Mutating a minibinder against isochorismate pyruvate lyase

The target is isochorismate pyruvate lyase from the Cyanobacteriota/Melainabacteria group.

Target sequence: MTFYRHFTATEWEPKVGYCRALRAENFIYLSGTAPIDEDGNTFAPGDAYAQACRCFEIIRDTLQAMGSGLHQTVRTRMYVTDISQWQAFGKAHQEFFGEHPPVTTMVEVKALIAPDMLIEVEAEAIA

Starting minibinder: GIYVEFDGNYLDAWVDDDDADDKPVYTVDVQLKDSYGDIQFYNIKLKPDKDGNYSRRVPVFLR

Modelled complex:
Amino acid sequence: MTFYRHFTATEWEPKVGYCRALRAENFIYLSGTAPIDEDGNTFAPGDAYAQACRCFEIIRDTLQAMGSGLHQTVRTRMYVTDISQWQAFGKAHQEFFGEHPPVTTMVEVKALIAPDMLIEVEAEAIA
Amino acid sequence: GIYVEFDGNYLDAWVDDDDADDKPVYTVDVQLKDSYGDIQFYNIKLKPDKDGNYSRRVPVFLR
């Protein structure tokens, strides 16, 4: 079985020992996706909906690079710092996944790696 | 043009800016095969420094 590992060449990938995504046959696993802009800073601080959309855009682009798409996502996990904003996160999730809904979890965590990150999303797909 | 070299430990990517438009961001995709037969895909974004030069060094850990 061949493992295909996708790297975005951040300094953290080699320092921590992880990849952006891993594909083995039809199974695709994505590392947690943070809502980062093209400079690596937190996208849209303070805006839960916009941050979730940004995460899902990155997930979509990553799946496409792995030969898949959002319609093949089977599971999402949303780790959020303020669960009272679940409707904003859920709105974004419905807009990206609503036509082919995956199984999903949303839970509140004490913190994410940067204090202005409101959400991080883990995803799995089967191509 | 856009150039890439791999020395076994690092991917070096740069742009010969004689033909480059002012300050665009370039993306370079590199595929490497490790000793286990697994494939590593690197998506490298090249942004200009303060002098307009494009150069990036990415560490690669192949087994």

Every structure and outcome here is computed, and none is measured in an assay.

Is binding lower or higher after I39F/R56E/F61L? Binder I39 pairs its backbone with target F3 and R5 and rests against Y4. Binder R56 hydrogen-bonds to the backbone of target A9, while F61 has no stable partner.

Prediction: Neither, so the starting design remains the incumbent, the best so far. F39 keeps the pairing and also touches target T2, E56 loses target A9, and L61 reaches target P14. These changes may cancel, or each may matter little.

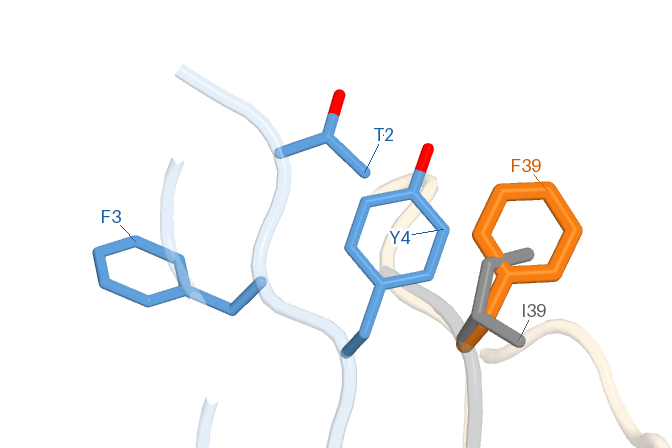
I39F beside target T2, F3 and Y4, with the old side chain gray, the new one orange and target residues blue. These views use one predicted model apiece and draw its polar contacts as dashes; the text counts only contacts that most of the models share.

What does I39L/F41L/K47I do to affinity? On the same strand as I39, binder F41 pairs with the backbone of target R5 and F7 and leans on Y4. Binder K47 bonds to the backbone of target E38 and salt-bridges target D39.

Prediction: Reduces it. The mutant cannot be placed reliably on the target, so no contacts explain the loss.

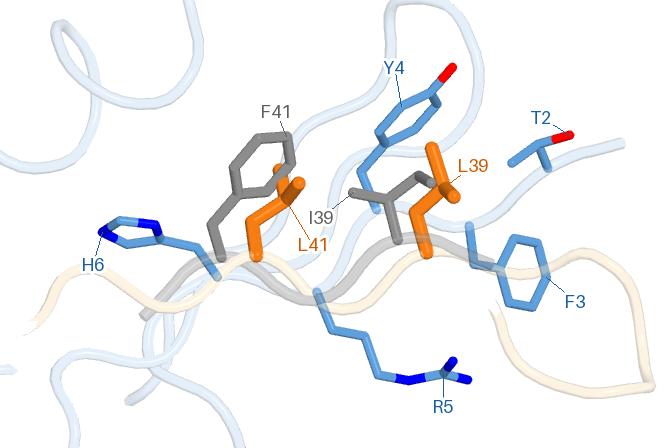
I39L/F41L near target T2 through H6.

Is D34N/F41M/R63Y predicted to strengthen or weaken binding? Binder D34 grazes target R5, F41 lies against target Y4, and R63 has no lasting contact.

Prediction: Neither, and the incumbent stays. M41 preserves the pairing and touches target Y4 and R5, while Y63 meets target F7. Losing the K47 salt bridge and binder P59's contact with target P14 may offset the additions.

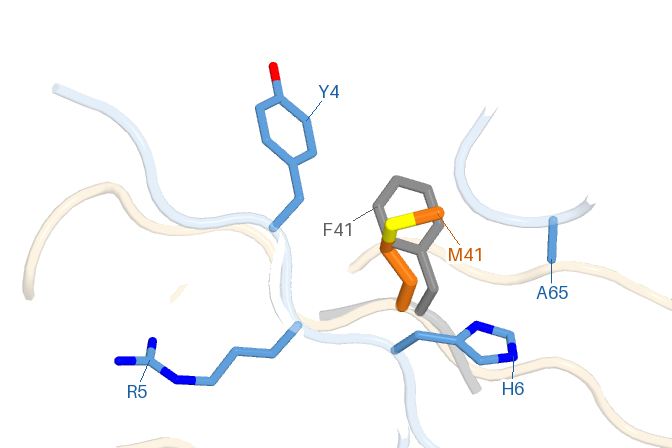
F41M with target Y4, R5, H6 and A65.

Is binding lower or higher after F41T alone, which removes the ring lying against target Y4?

Prediction: Higher, and this mutant becomes the incumbent. T41 keeps the backbone pairing and hydrogen-bonds to target H6. Threonine's branched side chain favors strands, which may help as much as its hydroxyl does.

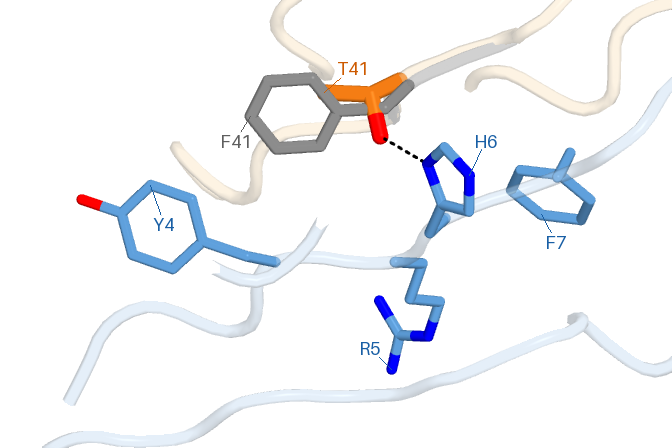
F41T alongside target Y4 through F7.

What does Y42G do to affinity? Binder Y42, in the pairing strand, sits against target F7.

Prediction: Reduces it sharply, leaving no dependable binding arrangement. Glycine removes the aromatic contact and makes the backbone more flexible, and both effects probably hurt.

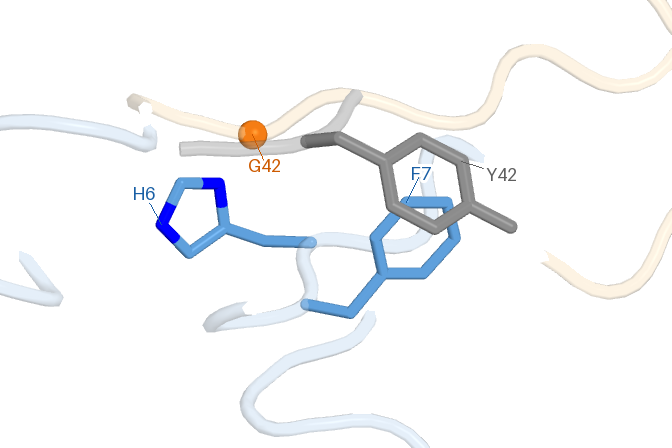
Y42G beside target H6 and F7.

Should G37T strengthen or weaken binding? Binder G37, early in that strand, only brushes target T2.

Prediction: Weaken it. T37 pairs with the backbone of target F3 and binder I39 reaches target T2, but binder D38 loses its hydrogen bond and packing with F3. The new pairing seems a poor trade.

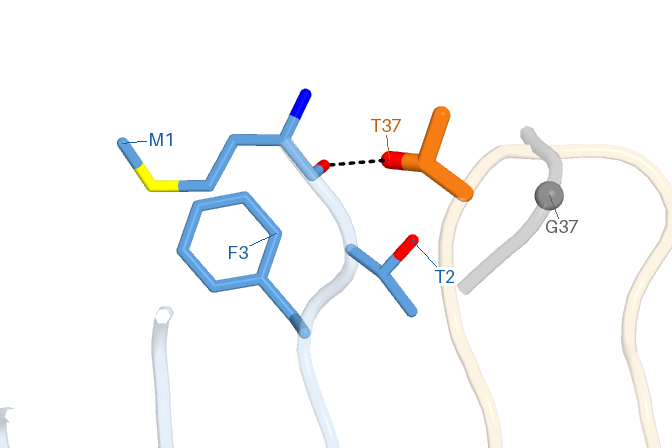
G37T near target M1, T2 and F3.

Is binding lower or higher after Q40N/V58I/P59R? These binder residues touch target F7, A9 and P14, respectively.

Prediction: Higher, and all three mutations carry forward. N40 keeps target F7 while lying against and hydrogen-bonding to R5, and I58 and R59 keep their predecessors' partners. The shorter amide may fit R5 better, though no mutation is isolated. Binder T41 loses its bond to target H6, suggesting that bond is dispensable.

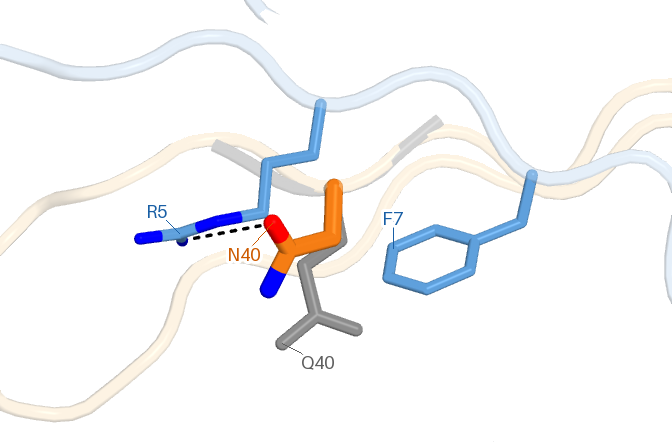
Q40N with target R5 and F7.

What does I39V/N40E/N43W do to affinity? Binder I39 rests on target Y4, N40 engages target R5 and F7, and N43 pairs with the backbone of F7.

Prediction: Reduces it greatly. V39 keeps its contacts, W43 adds target H6, D61 and A65, and T41 regains its H6 bond. However, E40 loses target R5 despite their opposite charges, and R59 leaves target P14. The added contacts apparently cannot compensate.

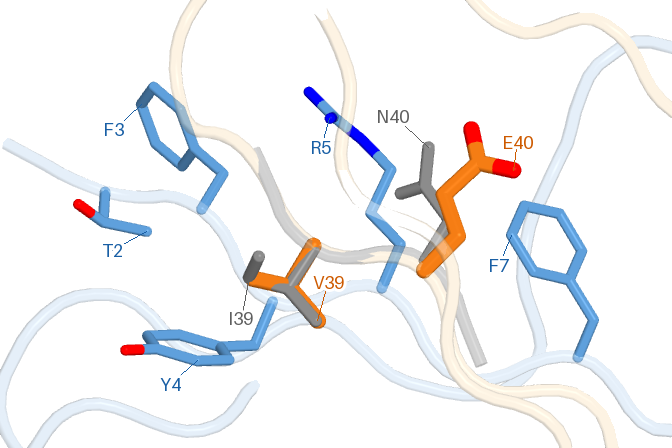
I39V/N40E near target T2, F3, Y4, R5 and F7.

Is I2V/F6L/R59P expected to strengthen or weaken binding? Binder I2 and F6 have no regular target partners, while R59 touches target P14.

Prediction: Neither, so the incumbent is kept. Proline also touches P14, and binder F61 picks up target F7. Arginine therefore seems unnecessary at position 59.

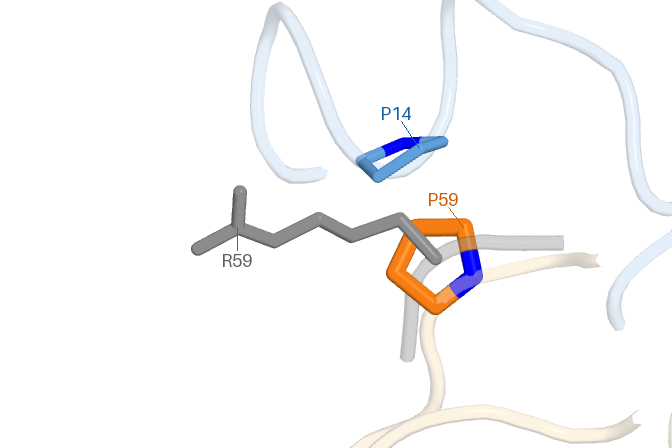
R59P beside target P14.

Is binding lower or higher after T41L/R56Y/F61M? Binder T41 pairs with target R5 and F7, R56 bonds to target A9, and F61 now rests on target P14.

Prediction: Much lower, with no trustworthy placement on the target. Both mutants carrying L41 behave this way, so leucine may suit that site poorly, but each includes other mutations.

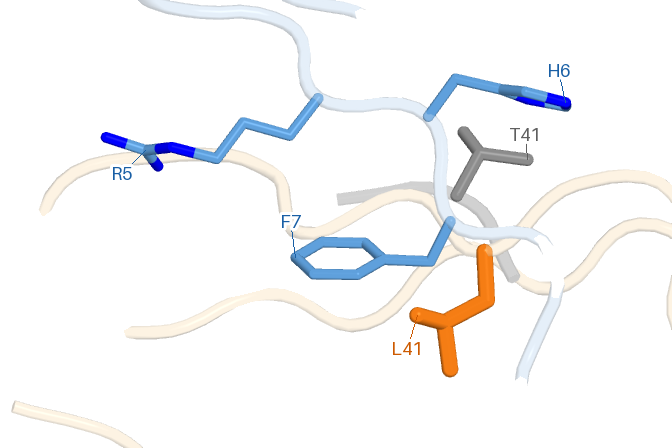
T41L, overlaid on the earlier design's pose, with target R5, H6 and F7.

What does Y3K/D17P/S55Y do to affinity? None of these binder residues consistently touches the target.

Prediction: Raises it, giving a new incumbent. The replacements form no persistent contacts either, yet binder F61 gains target F7, E13 and G17. An indirect effect on the fold or on that loop is plausible, though the responsible mutation is unknown.

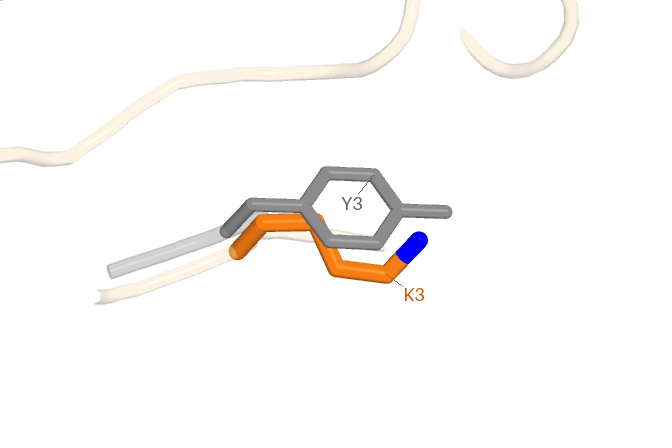
Y3K, with no target residue near enough to draw.

Is Y42K/R59V/L62F predicted to strengthen or weaken binding? Binder Y42 contacts target F7, R59 contacts target P14, and L62 lies against target R5 and F7.

Prediction: Weaken it severely. K42 and V59 keep those partners, but F62 only skims F7, and binder F61 loses target E13 and G17. Looser packing around F7 is a likely cause, consistent with the cost of removing the Y42 ring earlier.

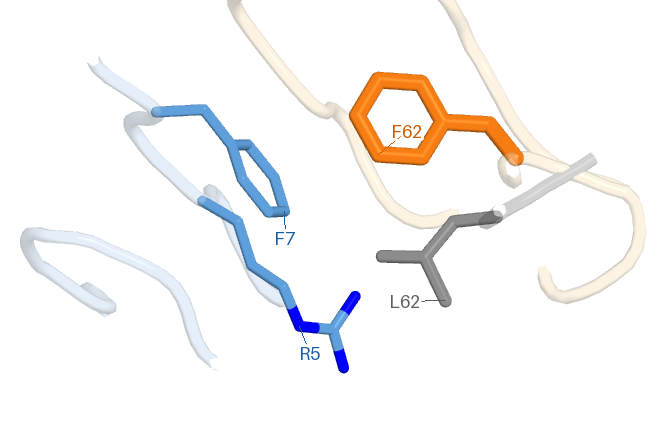
L62F near target R5 and F7.

Is binding lower or higher after V25S/N40F/R59K? Binder V25 has no stable contact, N40 bonds to target R5 and touches F7, and R59 meets target P14.

Prediction: Far lower. K59 keeps P14, and F40 lies against R5 and F7 but cannot supply the amide's hydrogen bond. Target R5 also loses binder L62 and a salt bridge that D34 makes in the incumbent, while binder F61 loses target E13. The bulky ring may disturb the polar network around R5.

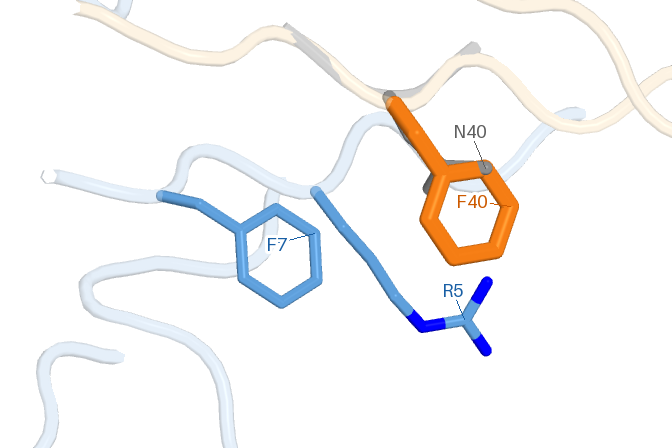
N40F beside target R5 and F7.

What does D38E/R56M/I58L do to affinity? Binder D38 touches target F3, bonds to its backbone and salt-bridges target R5. Binder R56 and I58 both engage target A9.

Prediction: Reduces it steeply. Binder E38 keeps the salt bridge but loses the backbone bond, M56 hardly reaches A9, and L58 spans target A9 and P14. The D34 salt bridge disappears, as do F61's contacts with target F7 and E13. Since the mutant carrying R56E is tolerated, glutamate's extra length or leucine's different branching seems the likelier cause.

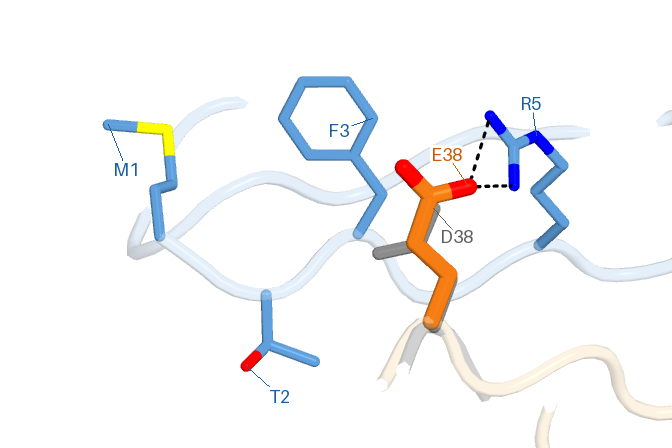
D38E with target M1, T2, F3 and R5.

Should N40M/T41S/R59P strengthen or weaken binding? Binder N40 and T41 both engage target R5 and F7, and R59 touches target P14.

Prediction: Weaken it greatly, although S41 hydrogen-bonds to target Y4 and H6 and P59 keeps P14. M40 and binder D34 lose target R5, and F61 loses target F7 and E13. R59P is tolerated in an earlier mutant, so suspicion falls on the missing amide and serine's weaker preference for strands.

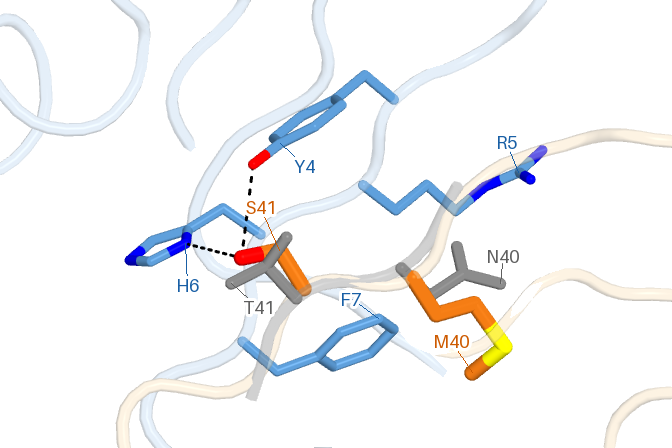
N40M/T41S alongside target Y4 through F7.

Is binding lower or higher after N40T/N43K/R56D? These binder residues hydrogen-bond to target R5, F7 and A9, respectively.

Prediction: Much lower. The modelled complex is too uncertain to show why, although every mutant that replaces N40 fares badly.

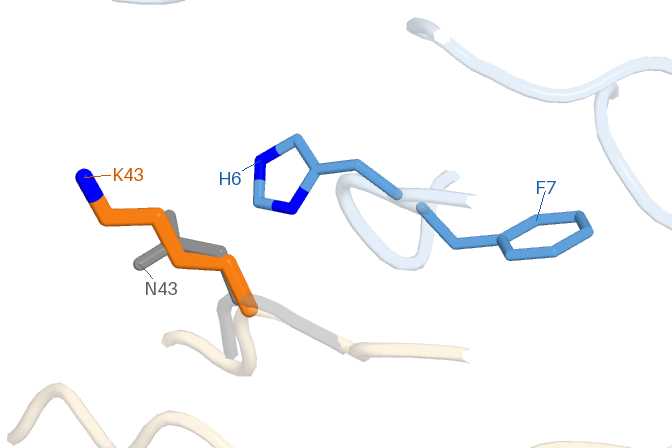
N43K near target H6 and F7.

What does I44T do to affinity? Binder I44, late in the pairing strand, makes only glancing contact with target A9.

Prediction: Reduces it. T44 bonds to the backbone of target T8 and rests on A9, and binder N43 gains target H6, so the contacts do not explain the drop. Isoleucine may help support the binder's own fold.

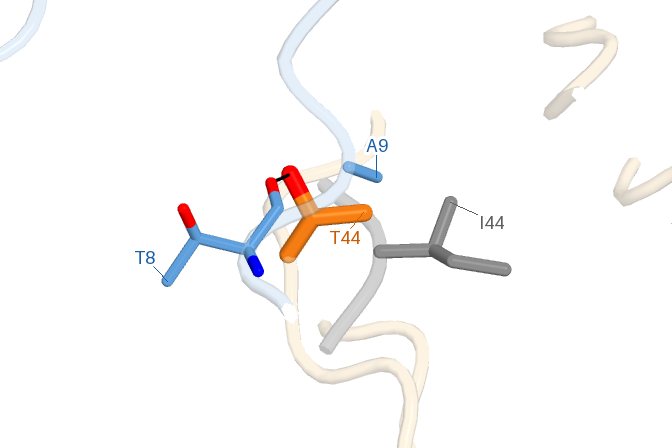
I44T beside target T8 and A9.

The best design carries Y3K/D17P/Q40N/F41T/S55Y/V58I/P59R. Its interface is confidently modelled, and it is predicted to bind far better than the start.

Final sequence: GIKVEFDGNYLDAWVDPDDADDKPVYTVDVQLKDSYGDINTYNIKLKPDKDGNYYRRIRVFLR

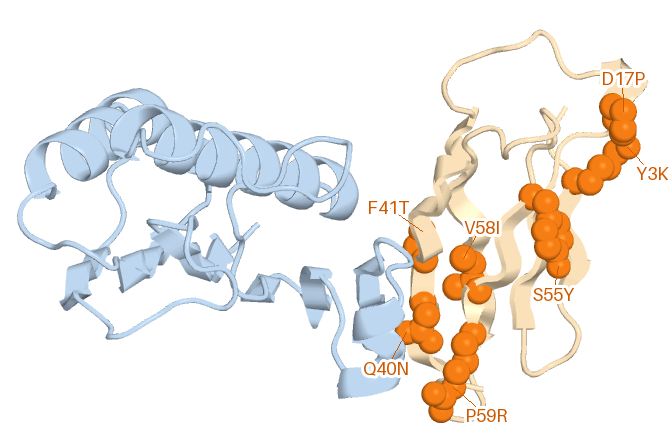
The final complex, with the target pale blue, the binder pale orange and side chains that differ from the start as orange spheres.

For this target, the predictions favor a binder strand whose positions 39, 41 and 43 pair with the backbone of target F3, R5 and F7, with threonine the best-supported choice at 41. Around target R5 they favor short polar side chains: binder D34, D38 and N40. Around target F7 they favor aromatic and hydrophobic ones: binder Y42, L62 and F61, the last also reaching target E13, P14 and G17. Binder I58 covers target A9 and K47 salt-bridges target D39, while binder positions 56 and 59 appear more tolerant.

The predictions disfavor glycine at binder position 42 and threonine at 37 or 44. Less certainly, because the evidence comes from combined mutations, they disfavor leucine at 41, a longer acid at 38, a ring at 62 and replacing N40. Extra contacts alone do not reliably improve predicted binding, especially when the existing ones around target F3, R5 and F7 are disturbed.